The target is a bacterial glycine–tRNA ligase.

Target sequence: MAFLIDAYYEEEVKGEKRAVLKFHPRLAPIKAAIFPLVNKDGMPEIAKNIEADLRKSLKVFYDDKGAVGRRYRRQDEAGTPYCITVDTQTIEDKTVTVRERDTMEQERIAIDRLTGYLLNKLHNV

Starting minibinder sequence: GPSLEDIGDDFETIAFLMLVVAEAYDEVAASGSPDAEEQMRELIRIFELLIERLERTTEDYIEYLKNQ

Computed backbone of the complex, before any changes:
Amino acid sequence: MAFLIDAYYEEEVKGEKRAVLKFHPRLAPIKAAIFPLVNKDGMPEIAKNIEADLRKSLKVFYDDKGAVGRRYRRQDEAGTPYCITVDTQTIEDKTVTVRERDTMEQERIAIDRLTGYLLNKLHNV
Amino acid sequence: GPSLEDIGDDFETIAFLMLVVAEAYDEVAASGSPDAEEQMRELIRIFELLIERLERTTEDYIEYLKNQ
């Protein structure tokens, strides 16, 4: 029996309760979010290209609004298992960071390996 | 109390989450899954929680305006 939500969680932030949607990663409405670190130096264009490519295989969401930390928090609340950030290093070596919701760990992954990496992670959950 | 920026950010987050839940509901309804009815009920409950959060954020905004 597969449940849509692995756990429902309320957390207190500064004395306020908030719902955090911990979707099972394979059932999450958005599998990965993609962010440019800043809206400069071609980072949004790279991020949109990654979005377009990933969308062939996964439900993904592009977000370039607000501080990156707020974007991460918003996706965590929506139960998105992976967040991808395009940063200055991406311009130099074509790698991005991928942060995993459940472990809070980050890795740098080559853009051309990104789809396979995410599909493998989602398969093994 | 929360700042206007924090209140605005919370309204944006609520709107985003409502869209996410609505899309998930449509997908589950179309899925043909044996679990679809239970999953749809879970999504409705989440939507109800988002409405409660919207009410609280609205109260925060009203309180902010009273203190101007």

Every structure and effect described here is predicted by computer, not measured.

## Phe16→Tyr

Once Phe16→Tyr is made in the binder's first helix, the predicted interaction with the target is greatly strengthened. The starting design has no reliable placement on the target, whereas Tyr16 nestles against target Phe61, Arg74, Gln75 and Ala78 and hydrogen-bonds to Gln75. Tyrosine adds only a hydroxyl, which may fix the ring in this partly polar site. This mutant becomes the parent, the design on which further mutations are made.

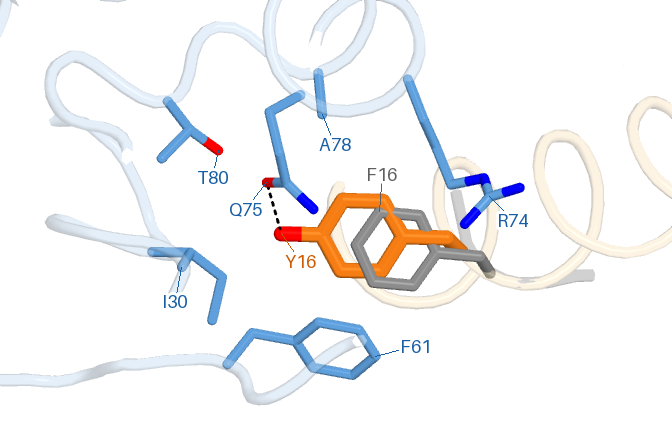
Phe16→Tyr near target Phe61, Arg74, Gln75 and Ala78, with the old side chain gray, the new one orange and target residues blue. Each close-up shows one of several predicted models, with close polar atoms joined by dashes; some don't hold up in repeat predictions, and the text doesn't count them.

## Tyr16→Thr

Relative to the parent, Tyr16→Thr is predicted to bind worse. Of the ring's target partners, the short threonine keeps only Arg74, and the hydrogen bond to Gln75 disappears. Contacts shift elsewhere too: binder Leu19 gains target Phe61, for example, while binder Val28 loses target Leu4. A hydroxyl without the ring's reach seems insufficient, and Tyr16 stays.

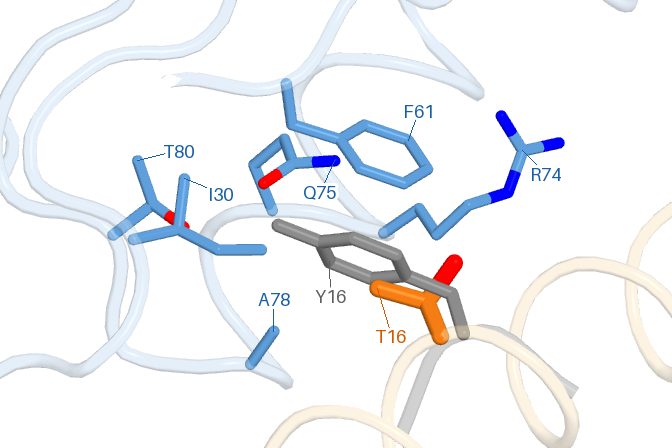
Tyr16→Thr beside target Phe61, Arg74, Gln75 and Ala78.

## Arg53→Asp

With Arg53→Asp in the binder's second helix, predicted affinity falls far below the parent's. Arg53 forms a salt bridge with target Glu77 and rests against target Arg18 despite their like charges. The mutant cannot be placed with confidence, plausibly because aspartate turns the attraction to Glu77 into repulsion. Arg53 is kept.

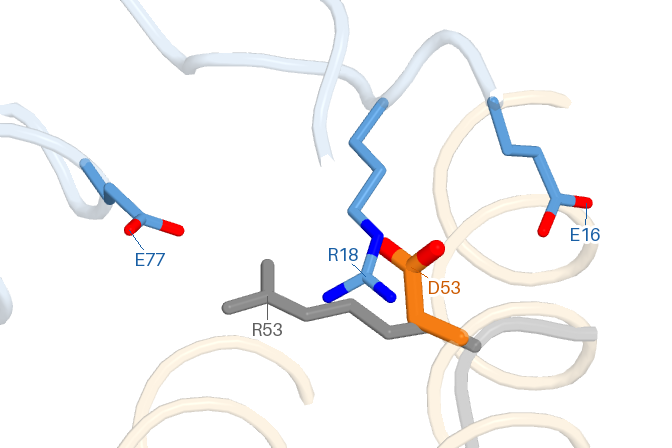
Arg53→Asp overlaid on the parent's pose, with target Glu16, Arg18 and Glu77.

## Val20→Glu and Asp35→Tyr

Once Val20→Glu and Asp35→Tyr are made, the modelled interaction is severely undermined. In the parent, first-helix Val20 sits against target Phe23 and Pro29, while second-helix Asp35 only grazes target Met1. The mutant has no dependable binding mode. A charge on that nonpolar patch is a likely cause, though the two mutations are not separated, and neither is kept.

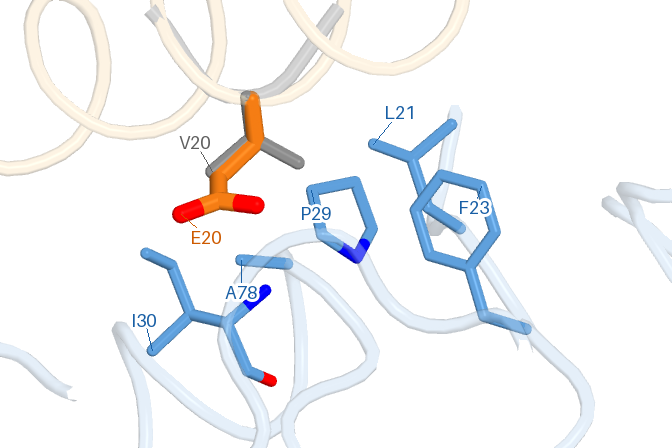
Val20→Glu overlaid on the parent's pose, with target Phe23, Pro29 and Ala78.

## Arg56→Tyr

Relative to the parent, Arg56→Tyr is expected to bind far worse. This arginine on the binder's second helix makes only glancing contact with target Glu16, yet replacing it leaves no convincing complex. The contacts do not explain so large an effect. The parent stands.

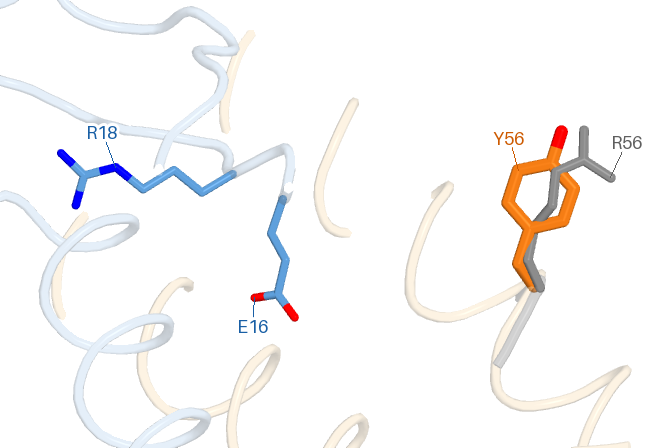
Arg56→Tyr near target Glu16 and Arg18.

## Glu12→Tyr

With Glu12→Tyr in the binder's first helix, predicted affinity improves over the parent. Glutamate hardly reaches target Lys65 and Arg74, whereas tyrosine lies against both. Lysine and arginine have long hydrocarbon stems, so a broad ring may suit them better than an opposite charge that engages them poorly. Tyr12 joins Tyr16 in the new parent.

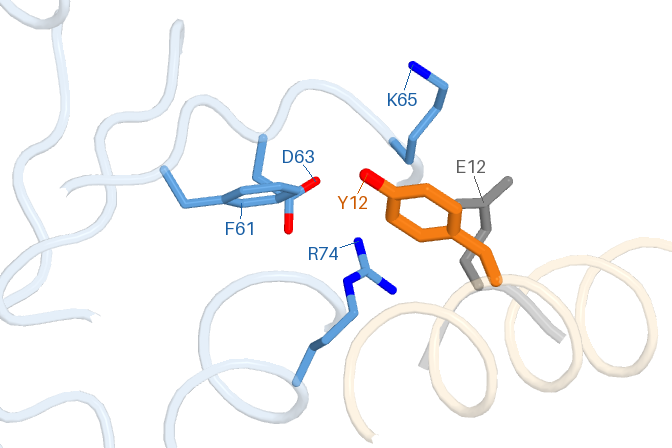
Glu12→Tyr with target Phe61, Asp63, Lys65 and Arg74.

## Tyr16→Leu and Val28→Asp

Once Tyr16→Leu and Val28→Asp are made in the first helix, the computed interaction is weakened. Leucine still meets target Phe61, Arg74 and Ala78 but loses Gln75 and its hydrogen bond. Aspartate only brushes target Leu4, against which valine fits closely. Either loss could contribute, and both mutations are dropped.

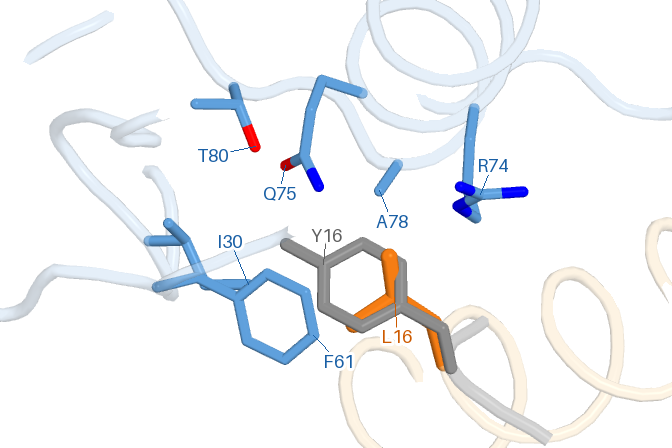
Tyr16→Leu among target Phe61, Arg74, Gln75 and Ala78.

## Tyr16→Phe and Val20→Ile

Relative to the parent, Tyr16→Phe with Val20→Ile is predicted to bind worse. Phenylalanine keeps the tyrosine's neighbours and adds target Ile30, but cannot hydrogen-bond to target Gln75. Isoleucine keeps target Pro29 while trading Phe23 and Ala78 for Ile30. The result fits a useful role for the Tyr16 hydroxyl, although the altered packing at binder position 20 may also matter. The parent is unchanged.

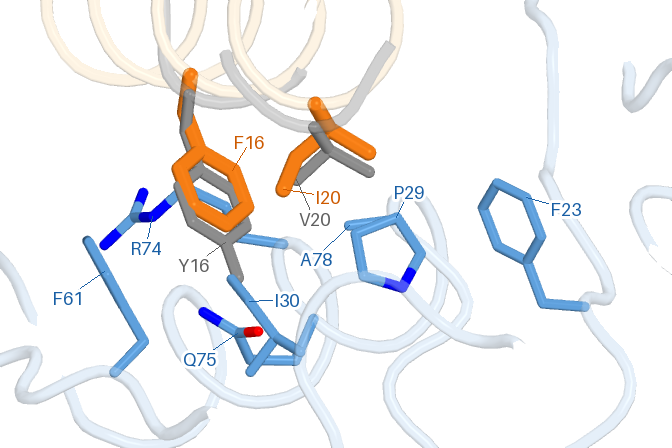
Tyr16→Phe and Val20→Ile with target Phe23, Pro29, Ile30, Phe61 and Gln75.

## Tyr16→Glu

With Tyr16→Glu, predicted affinity is sharply diminished versus the parent, and the binder has no reliable placement. Glutamate might seem a match for target Arg74, but it removes the ring and brings a charge toward target Phe61 and Ala78, which probably need a nonpolar partner. Tyr16 remains.

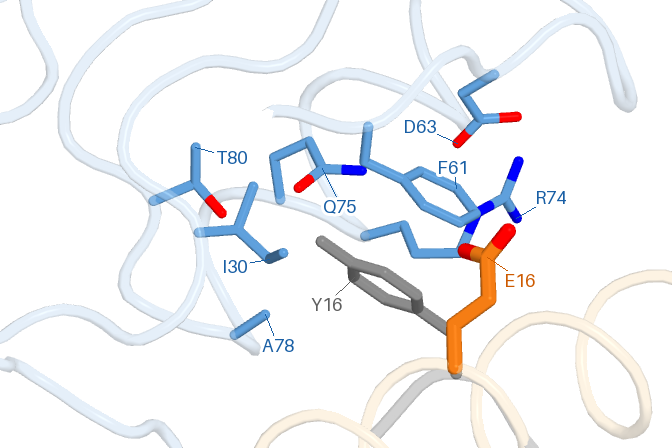
Tyr16→Glu overlaid on the parent's pose, with target Phe61, Asp63, Arg74 and Gln75.

## Tyr12→Met

Once Tyr12→Met is made, the modelled interaction is undermined. Tyrosine spans target Lys65 and Arg74, but methionine holds only Lys65, and binder Val28 also loses target Leu4. A slim, flexible chain apparently covers this site less well than a ring, so Tyr12 stays.

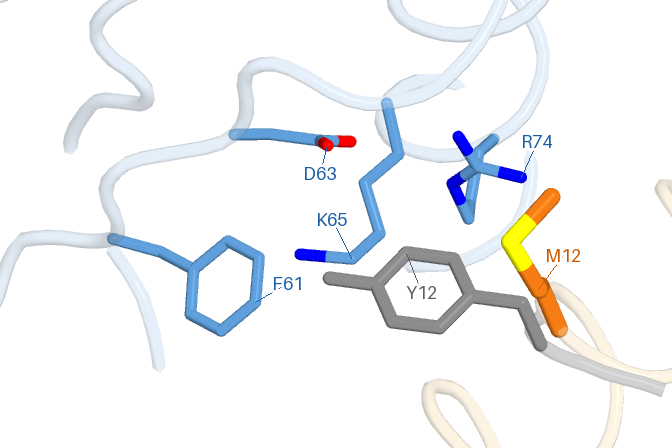
Tyr12→Met beside target Lys65 and Arg74.

## Asp6→Ile and Leu17→Met

Relative to the parent, Asp6→Ile with Leu17→Met, both in the first helix, is expected to bind about the same. Target Arg70 loses its salt bridges to binder Asp6 and Asp9, and the isoleucine scarcely reaches it. Methionine keeps leucine's contacts with target Glu77 and Ala78 and adds Leu21, while binder Val20 loses target Ala78. Gains and losses may cancel, or each may matter little. Neither mutation is carried forward.

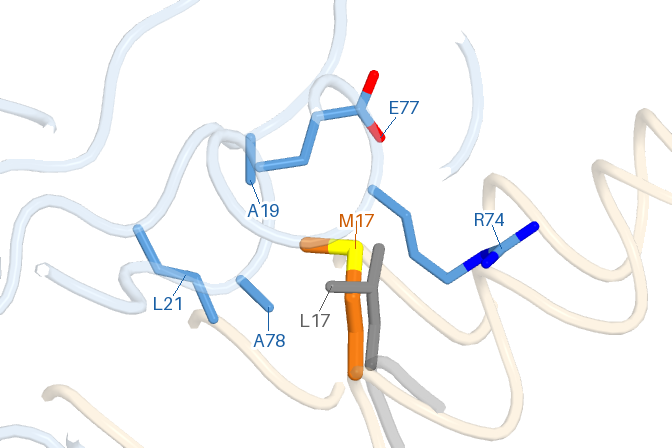
Leu17→Met near target Leu21, Glu77 and Ala78.

## Val20→His

With Val20→His, computed affinity drops far below the parent's. Valine fits among target Phe23, Pro29 and Ala78, whereas the histidine mutant yields no trustworthy complex. The larger, more polar ring probably suits this compact hydrophobic site poorly. Val20 is kept.

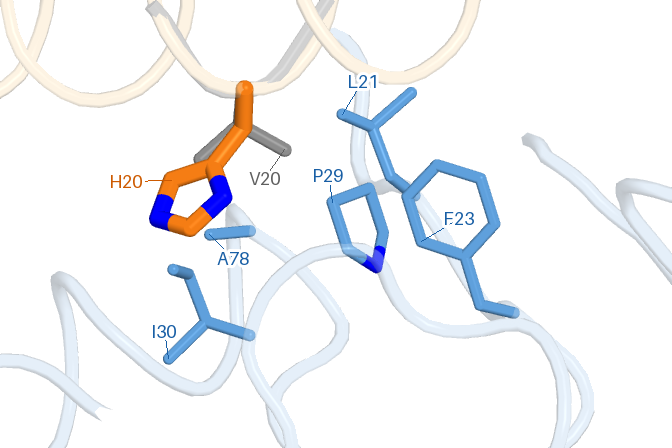
Val20→His overlaid on the parent's pose, with target Phe23, Pro29 and Ala78.

## Ala24→Asp and Glu42→Asp

Once Ala24→Asp and Glu42→Asp are made, the predicted interaction is greatly weakened, and the binder's placement becomes uncertain. In the parent, first-helix Ala24 lies against target Phe23, while second-helix Glu42 has no consistent target partner. Pressing a charge against Phe23 is the likelier problem, although neither mutation is tested alone. Both are discarded.

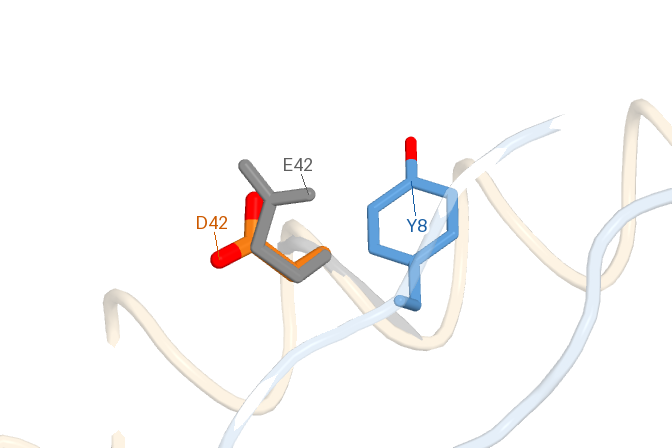
Glu42→Asp overlaid on the parent's pose, with target Tyr8.

## Tyr16→Asp and Val21→Tyr

Relative to the parent, Tyr16→Asp with Val21→Tyr is predicted to bind far worse, with no clear binding mode. A short, charged aspartate is unlikely to replace the ring's contacts with target Phe61, Arg74, Gln75 and Ala78. Binder Val21, also in the first helix, only skims target Leu21, and extra bulk there may add to the harm. The parent stands.

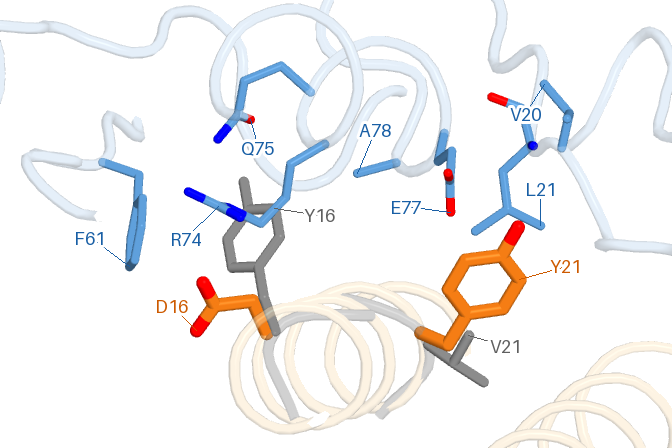
Tyr16→Asp and Val21→Tyr overlaid on the parent's pose, with target Leu21, Phe61, Arg74 and Gln75.

## Tyr16→Trp

With Tyr16→Trp, expected affinity is greatly diminished versus the parent, and no convincing complex emerges. Tryptophan is aromatic too, but its double ring may not fit among target Phe61, Arg74 and Ala78, and it lacks tyrosine's hydroxyl for bonding to target Gln75. Tyr16 is retained.

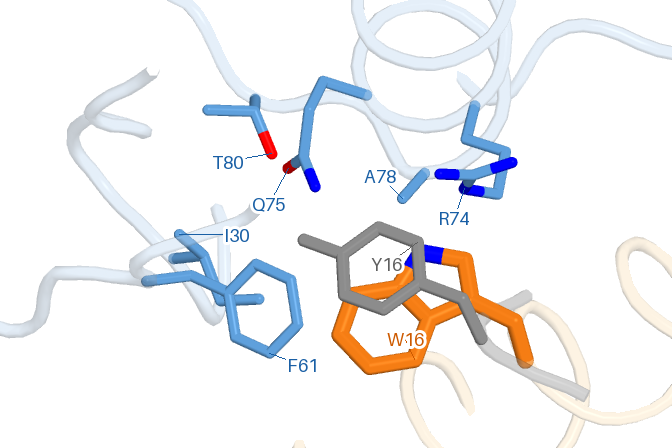
Tyr16→Trp with target Phe61, Arg74, Gln75 and Ala78.

## Leu17→Gln

Once Leu17→Gln is made, the computed interaction is weakened. Leucine rests against target Glu77 and Ala78. Glutamine instead contacts target Leu21 and hydrogen-bonds to the target backbone at Ala19 and Glu77. Meanwhile, binder Arg53 loses its salt bridge to Glu77, and binder Val20 loses Ala78. The new hydrogen bonds apparently fail to repay these losses, so Leu17 stays.

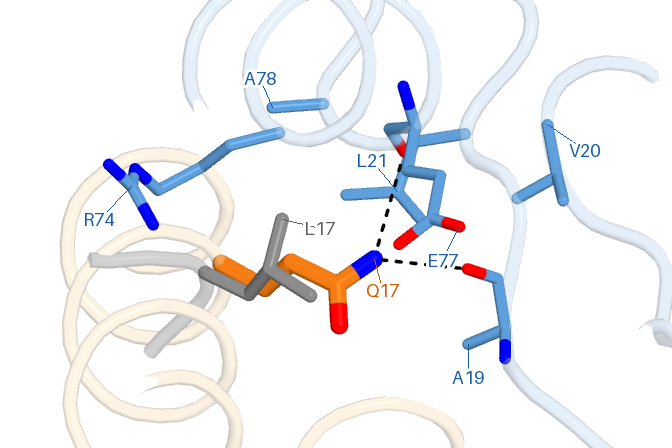
Leu17→Gln near target Ala19, Leu21, Glu77 and Ala78.

## Glu23→Ile and Val28→Gln

Relative to the parent, Glu23→Ile with Val28→Gln, both in the first helix, is predicted to bind better. Isoleucine lies against target Pro29, as glutamate does, while glutamine gives up valine's contact with target Leu4 and finds no lasting partner. A nonpolar neighbour may suit the proline better, but the contacts do not show which mutation helps. Both pass into the new parent.

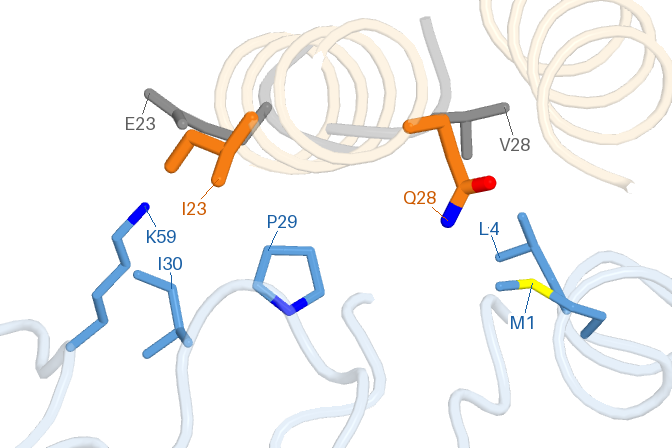
Glu23→Ile and Val28→Gln with target Leu4, Pro29, Ile30 and Lys59.

## Val20→Gln

With Val20→Gln, modelled affinity falls far below the parent's. The binder adopts a different pose, in which glutamine merely grazes target Phe61 and valine's contacts with target Phe23, Pro29 and Ala78 are gone. This again suggests that the patch disfavors larger polar side chains. The mutation is not kept.

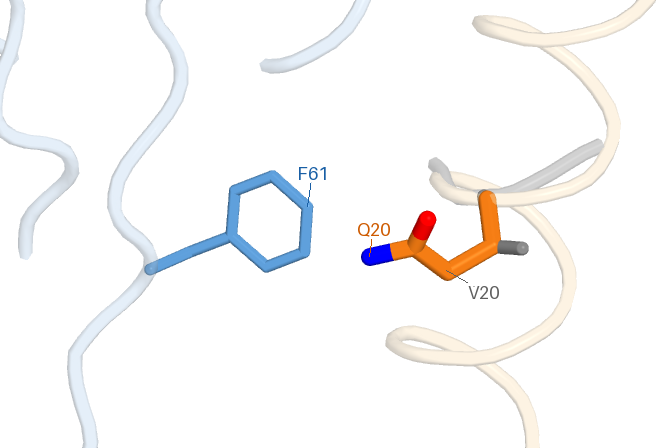
Val20→Gln near target Phe61, with the parent overlaid on the mutant's pose.

## What the predictions favor

The best design carries Glu12→Tyr, Phe16→Tyr, Glu23→Ile and Val28→Gln. It has a confidently modelled interface and is predicted to bind far better than the start.

Final sequence: GPSLEDIGDDFYTIAYLMLVVAIAYDEQAASGSPDAEEQMRELIRIFELLIERLERTTEDYIEYLKNQ

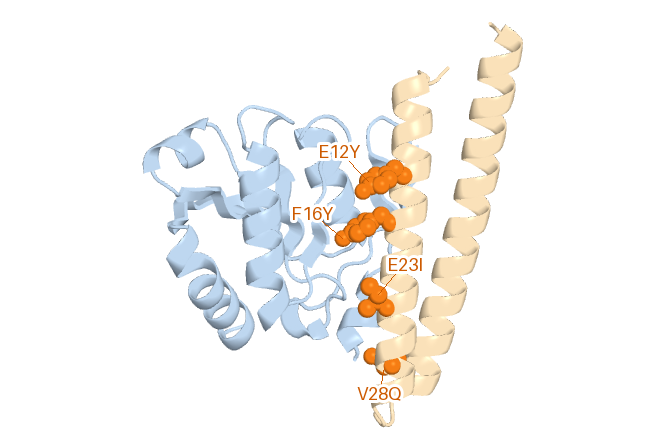
The final complex, with the target pale blue, the binder pale orange and side chains that differ from the start as orange spheres.

The predictions favor an interface built around two tyrosines on the binder's first helix. Tyr16 fits against target Phe61, Arg74 and Ala78, hydrogen-bonds to Gln75, and outperforms every alternative tried. Tyr12 covers target Lys65 and Arg74 better than glutamate or methionine does.

Further along that helix, nonpolar side chains are favored: Leu17 against target Glu77 and Ala78, compact Val20 and probably Ala24 against target Phe23, and possibly Ile23 against target Pro29. On the second helix, the predictions favor keeping Arg53, which pairs with target Glu77, and Arg56, whose role is unexplained. Binder Glu5, Asp6 and Asp9 form salt bridges with target Arg70, though a mutant lacking the latter two bridges fares about as well as its parent.

The changes to avoid are charged or larger polar residues on the target's Phe23–Pro29 patch, charge reversal at binder position 53, replacement of binder Tyr16, and new hydrogen bonds that come at the cost of existing packing and salt bridges.